Designing a minibinder against a response regulator receiver protein

Our target was the response regulator receiver protein from Natrinema versiforme.

Target sequence: MYKRQGRTALEQLSESIDVVLLDRHMPDITGDRVLEEIRAAGYDCWVIMVTAVDPGLDIVELDLDDYVTKPVTRAQLTRIIENLRVQSRYGDGDRRELESLSNKMETLEDEHSVEELTETEGYQRLESELKDLSDSLLEDIDE

Starting binder sequence: PPDEEYLEITVQDPGNLVERLVLNADDEDGDDDDDANDRLLDRLVEALKEPVVIFIRPVKREEEQ

A model of the two together, with the target as the first chain:
């Protein structure tokens, strides 16, 4: 086929890439697979799923940092770019991880009932991880 | 121009679109940088109507180039 955006992205990936915007449904390879390969290669870039696919409970197992449902507006892109500027200024791995977990949980909470989420073992793990990390960071700051 | 000045934004497809978004686009640099950033954002919105991968990386402008 003529389109190869997922495969080309994997060929062009490098340590200098800070952010990847990634569609889940691409003609050559799924975004889920691309994300899996990014992480298997050891890259910790900020991956935002930008896609028409609504976020299911399956995203619990994806190592993504944010999820945006199409259509995407200019205002949303502006906020994504401004958030990158703030993140690079802080540079703290723990704060990045906290934001990543928070984004994923908010995505799930926007699309699913509390009852569904609390019955999902993966969500329970995310919730525990967020609380532990948040508690650790607050101990360092508030005292 | 100030250092650490732009994001290189690459849309991954067979034609690869590479754009520069100027990070220090404030009132000091004038309207040209703001207009270019607006046009870039419009192009990104259009590109995101298709299933794409977009890379964003910071680029420093070296004084020596």
């Amino acid at each position: 086929m003529y389109k190869r955006q997922g495969r080309t992205a994997l060929e062009q990936l490098s340590e200098s890439i800070d952010v990847v915007l990634l569609d889940r449904h691409m003609p050559d390879i799924t975004g889920d697979r691309v994300l899996e390969e990014i992480r298997a290669a050891g890259y910790d870039c900020w991956v935002i799923m930008v896609t028409a696919v609504d976020p299911g409970l399956d995203i619990v197992e994806l190592d993504l940092d944010d999820y945006v449902t199409k259509p995407v507006t200019r205002a949303q892109l502006t906020r994504i770019i401004e958030n990158l500027r703030v993140q690079s200024r802080y540079g703290d791995g723990d704060r990045r991880e906290l934001e990543s977990l928070s984004n994923k949980m908010e995505t799930l909470e926007d699309e699913h009932s509390v009852e569904e989420l609390t019955e999902t073992e993966g969500y329970q793990r995310l919730e525990s991880e967020l609380k532990d990390l948040s508690d650790s960071l607050l101990e360092d700051i508030d005292e | 121009p100030p250092d650490e000045e732009y994001l290189e934004i690459t849309v991954q497809d067979p034609g690869n679109l590479v754009e520069r978004l100027v990070l220090n686009a404030d009132d000091e640099d004038g309207d040209d940088d703001d207009d270019a950033n607006d046009r870039l954002l419009d192009r990104l919105v259009e590109a995101l109507k298709e299933p794409v991968v977009i890379f964003i990386r910071p680029v420093k402008r070296e004084e020596e180039q």

Every structure and binding effect here was predicted by a model, and none was measured in an experiment.

We begin with K49R, and with this substitution predicted binding held steady. The lysine, on the binder's helix, only grazed the target's K70, and arginine did the same. One long, positive side chain had replaced another at the fringe of the interface, and the starting design remained the running best.

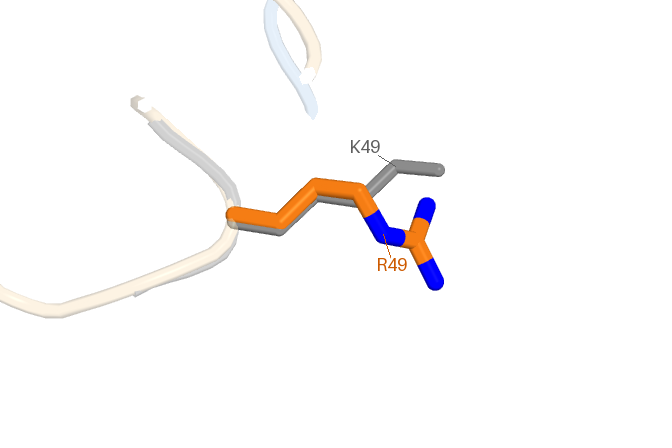
K49R, with the old side chain in gray and the new one in orange; target residues are blue in close-ups, but none is near enough to appear here. Only one of the repeated predictions is pictured each time, with dashes for its possible hydrogen bonds; only those that persist from model to model count as bonds in the text.

Versus the running best, a candidate combining L7M, L48Y, I54F and F55M was predicted to bind far worse. The binder's L7 had rested on target I81, L48 on target V50, V72 and L77, I54 on target L21, and F55 on a patch around target L13. Afterwards the binder could not be placed reliably, so there were no new contacts to read. The rings at 48 and 54 may have been too bulky, but the substitutions came together and the blame could not be divided.

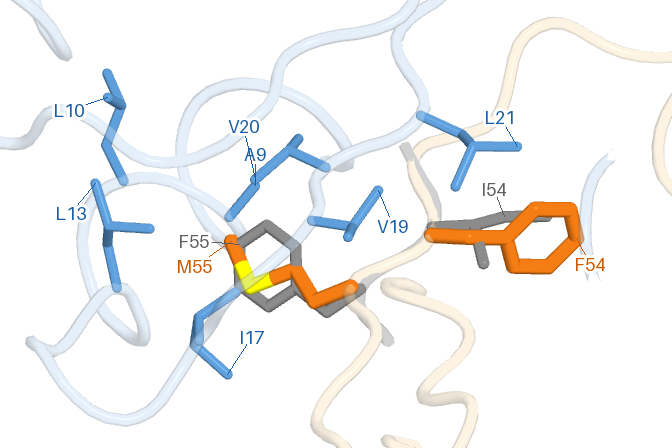
F55M and I54F, with target residues A9, L10, L13, I17, V19, V20 and L21.

Now take F55M alone. Judged against the running best, its modelled hold on the target was neither firmer nor looser. The phenylalanine, on the binder's third strand, had covered target A9, Q12, L13, I17 and V20, and methionine still reached A9, L13 and I17. A flexible hydrophobic side chain apparently sufficed, so F55M by itself did not explain the previous loss. It was not kept.

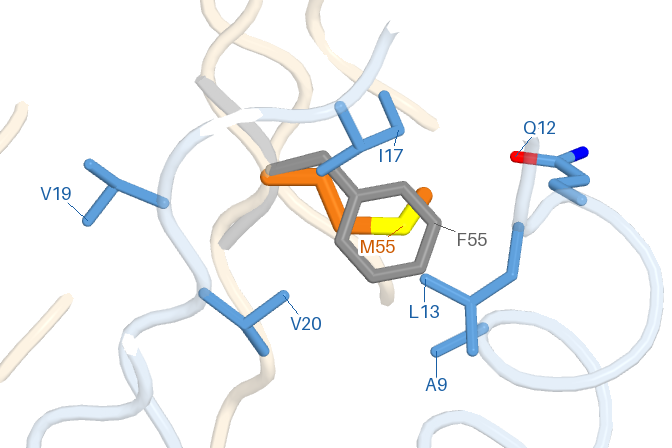
F55M beside target residues A9, Q12, L13, I17, V19 and V20.

Next, Q12Y was examined, and predicted binding was essentially unaffected by it. The glutamine, on the binder's first strand, had touched target A9, while tyrosine spread across the target's T8, A9 and Q12. The wider contact brought no evident benefit, and the starting design stayed in place.

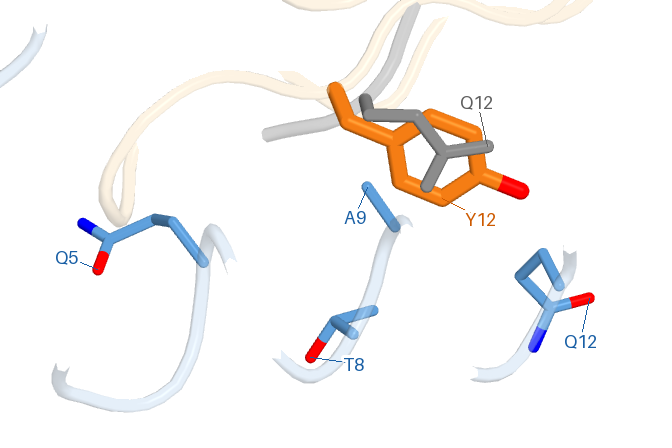
The binder's Q12Y, with the target's Q5, T8, A9 and Q12.

The R57L candidate was, by prediction, a far worse binder than the running best. The contacts did not explain this. Both side chains, on the third strand, lay against target S16 and I17, and the binder's I56 even gained a contact with target L21. One possible reason is electrostatic: the target is rich in acidic residues, with D18 close by, and leucine removed a positive charge.

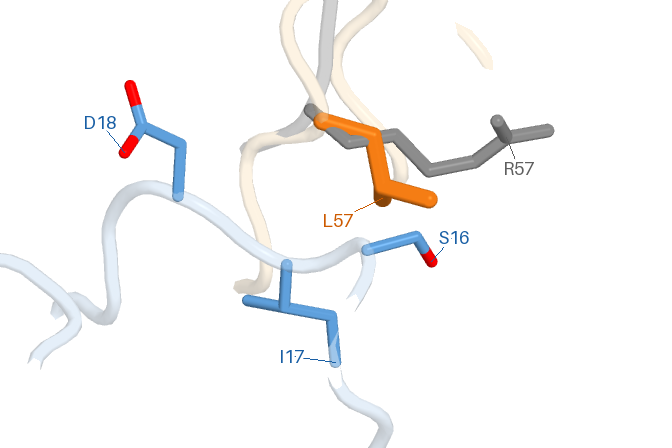
R57L next to target residues S16, I17 and D18.

With P51D, V52E, I54P and P58I together, computed binding weakened. In the loop before the third strand, P51 had sat against target D23 and M26, whereas aspartate put a negative charge beside the negative D23. The binder's E52 lacked the backbone hydrogen bond that valine had made to D23, and its E50 lost one to target K70. On the strand itself, P54 retained a backbone bond to target L21, and I58 added a bond to target D18 and contact with L84. Charge repulsion and a disturbed loop seem the likeliest causes, though neither was isolated.

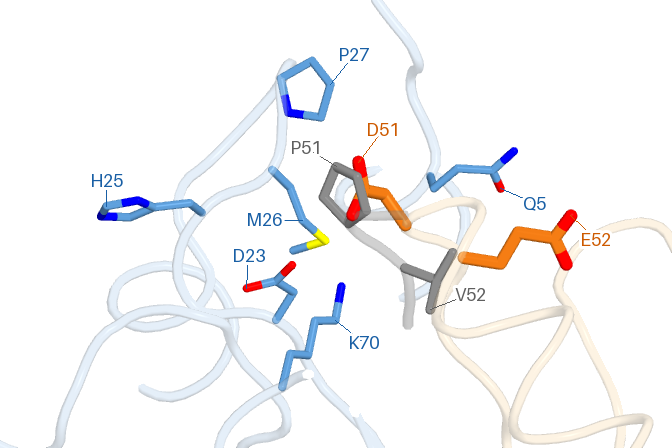
P51D and V52E, with target residues Q5, D23, H25, M26, P27 and K70.

Compared with the running best, the candidate carrying L7A, L21M, L41F and F55T was expected to bind worse. The binder's L7 and L21, on its first and second strands, had both leaned on target I81, and neither replacement kept a steady contact. Threonine at 55, small and polar, reached only target I17. On the helix, F41 extended the leucine's contact with target L77 to R74, T78 and I81, but that apparently could not offset the hydrophobic packing lost elsewhere.

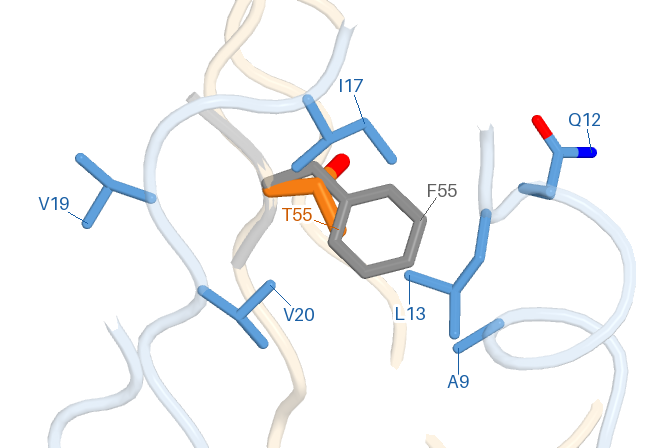
F55T, with target residues A9, Q12, L13, I17, V19 and V20.

Then came E4G, Q12L, P14R and V53T. Judged against the running best, this candidate's predicted hold was firmer. Leucine at 12 touched the target's Q12 as well as A9. In the adjoining loop, P14 had met target K3, while arginine reached target P27 and D28, an acidic spot that plausibly suited its charge. Position 4 made no steady contact either way. There were losses too: T53 kept target L22 but gave up A9 and M26, the binder's L48 left target V50, and its V52 lost the backbone bond to target D23. No single substitution could take the credit, and all four went forward in the new running best.

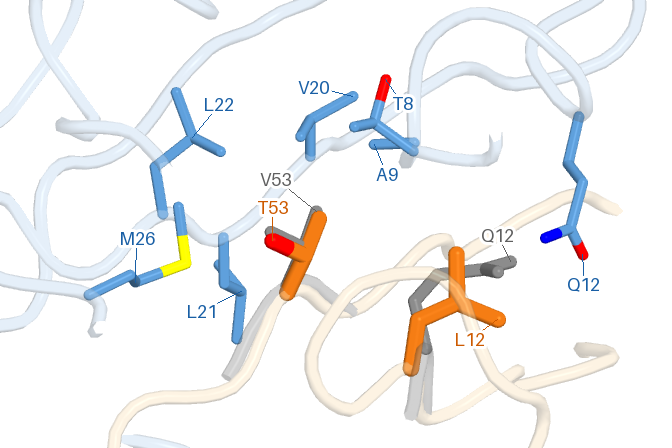
The binder's V53T and Q12L, with target residues T8, A9, Q12, V20, L21, L22 and M26.

On that background, G4T, D42N, L48K and F55M were examined, and modelled binding was greatly diminished. No dependable arrangement of the complex emerged. Position 4 had been out of contact, and F55M had been tolerated in the starting design, so suspicion fell on the helix. There, D42N removed the charge behind a salt bridge to target R74, and L48K put a charge where leucine had nestled against the target's hydrophobic V72 and L77.

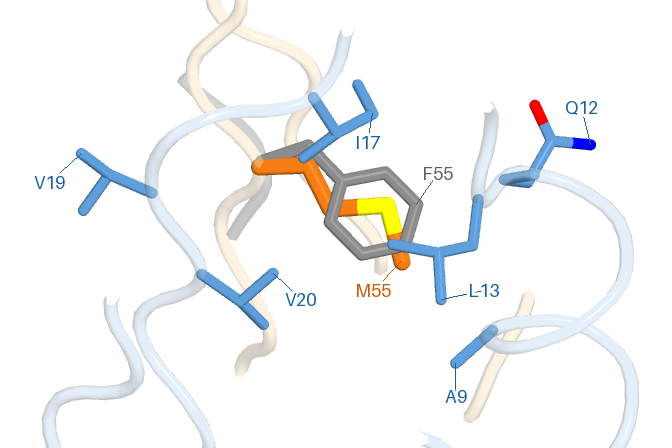
F55M among target residues A9, Q12, L13, I17, V19 and V20.

For this target, the candidate with D42Y, T53I, I56W and P58K was predicted to be a worse binder than the running best. Several contacts actually grew. I53 reached target M26 as well as L22. W56 kept the backbone bonds to target D18 and V19 and traded target L84 for L21, I80 and I81. K58 formed hydrogen bonds to target D18 and S88, where proline had simply rested on D18. But Y42 lost the salt bridge to target R74 and found nothing in its place. That loss, or the bulk of tryptophan, may have outweighed the gains.

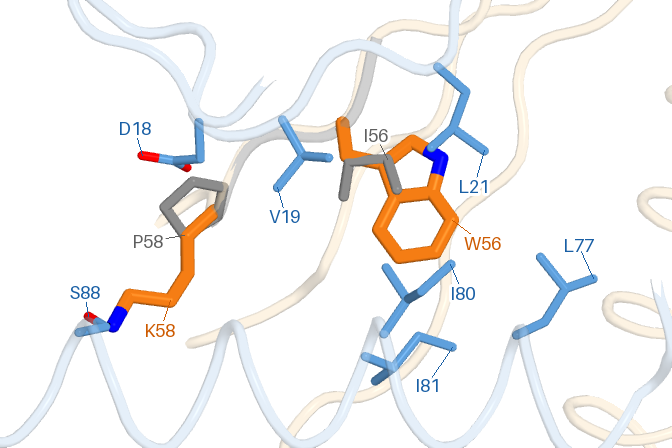
I56W and P58K, with target residues D18, V19, L21, L77, I80, I81 and S88.

With L12H, L48Y, I54F and F55I, predicted binding weakened sharply. All four original side chains had made nonpolar contacts, L12 and F55 around target A9, L48 at target V72 and L77, and I54 at target L21. The altered binder had no trustworthy placement. Notice that L48Y and I54F had appeared together before, with the same result. That hinted at too little room for a ring at one or both sites.

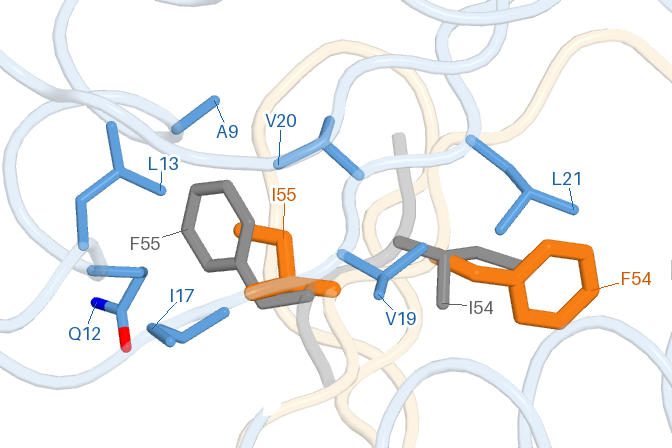
F55I and I54F, with target residues A9, Q12, L13, I17, V19, V20 and L21.

Versus the running best, the combination of R14W, G15Y, E50Q and I56F bound far worse in the model. Beforehand, the binder's R14 had lain on target P27 and D28, G15 had brushed target T8 and Q12, E50 had made a backbone bond to target K70, and I56 had paired with the target's strand at D18 and V19. Afterwards the complex was too uncertain to interpret. Three new aromatic side chains might have crowded the interface, but that is only an inference.

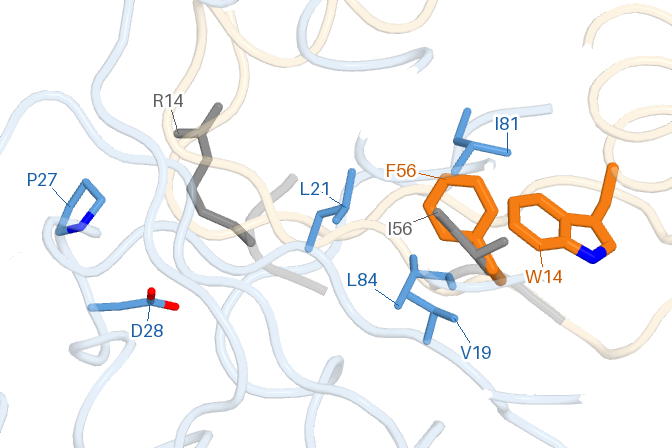
I56F and R14W, with target residues V19, L21, P27, D28, I81 and L84.

Set against the running best, the E28F candidate's computed grip was neither tighter nor looser. The glutamate, in a binder loop, had made no lasting contact, and phenylalanine settled onto target T78, I81 and E82. As with Q12Y, extra aromatic contact did not translate into a gain, and the substitution was left behind.

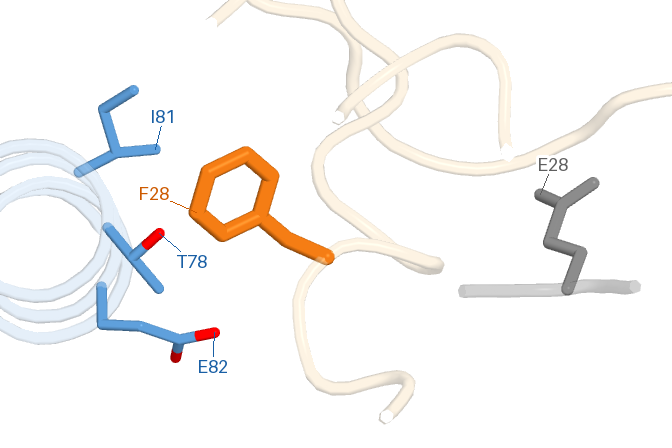
E28F, with the old binder laid onto the new pose, beside target residues T78, I81 and E82.

When G15A was examined, predicted binding was diminished. The loop glycine had only skimmed target T8 and Q12, and alanine made no steady contact. The binder's L12 also lost touch with target Q12, although its D38 and L41 picked up target R74 and L77, respectively. Glycine allows backbone shapes and close approaches that even a methyl group can hinder, and this loop may have depended on that.

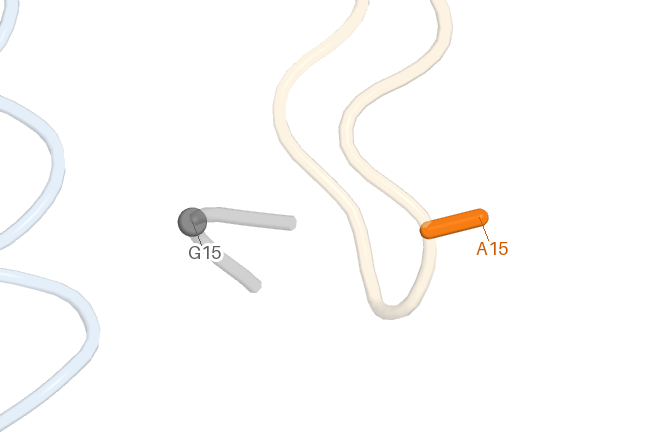
G15A, with the old binder laid onto the new pose and no target residue close enough to draw.

The L12E candidate was expected to be a poorer binder than the running best. Leucine had lain across target A9 and Q12, and glutamate held on to neither. The binder's T53 also lost target L22, while its D38 gained target R74 and its L48 gained target L21. Since glutamine, tyrosine and leucine had all made contact from position 12, the negative charge seems a likelier problem than size.

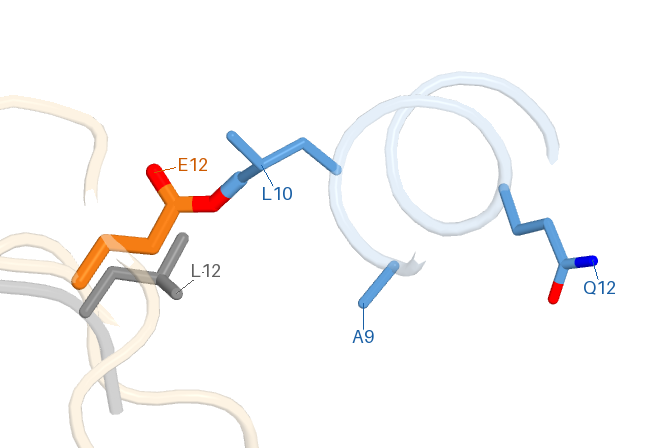
L12E, with the target's A9, L10 and Q12.

With D29R, predicted binding improved. Neither aspartate nor arginine at this loop position touched the target steadily, and the one new contact, binder D38 on target R74, had also appeared in candidates that fared worse. So the contacts did not account for the result. Reversing a charge in a very acidic binder loop may have eased repulsion from the acidic target, whose E82 lay nearby. The substitution was kept.

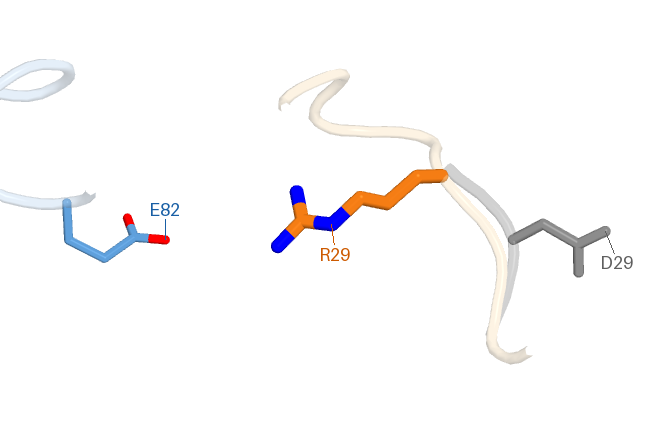
D29R and the target's E82.

That candidate was the best overall. It carried E4G, Q12L, P14R, D29R and V53T, had a confidently modelled interface, and was predicted to bind far better than the starting design.

Final binder sequence: PPDGEYLEITVLDRGNLVERLVLNADDERGDDDDDANDRLLDRLVEALKEPVTIFIRPVKREEEQ

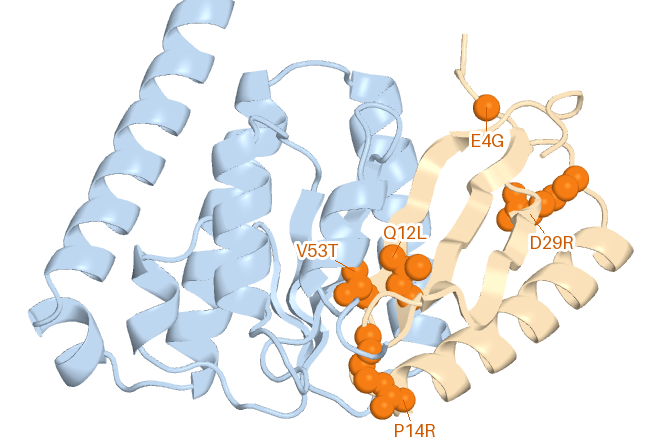
The whole final complex, with the target in pale blue, the binder in pale orange and the side chains that differ from the start as orange spheres.

So what did this target want? The predictions favored a binder strand paired with the target's own, through backbone bonds from I54 to target L21 and from I56 to target D18 and V19. Along that strand they favored isoleucine at 54 and 56, a sizeable hydrophobic residue at 55, either phenylalanine or methionine, and arginine over leucine at 57. On the binder's helix, the favored design set L44 and L48 against the target's V72 and L77 patch and offered acidic D38 and D42 to target R74, while D27, in a binder loop, formed a salt bridge with target R85. Around the edges, the predictions favored an uncharged residue such as leucine at 12, glycine at 15 and arginine at 29, with R14 and T53 supported only as part of a group.

They disfavored a negative charge at binder position 12, even a methyl group at 15, and the loss of R57. Less certainly, because these came in combinations, they disfavored acids at 51 and 52, rings at 48 and 54, lysine at 48, small residues at 7 and 55, and removal of the acid at 42. More contact alone did not ensure better predicted binding, and charge appeared to matter even where a side chain made no steady contact with the target.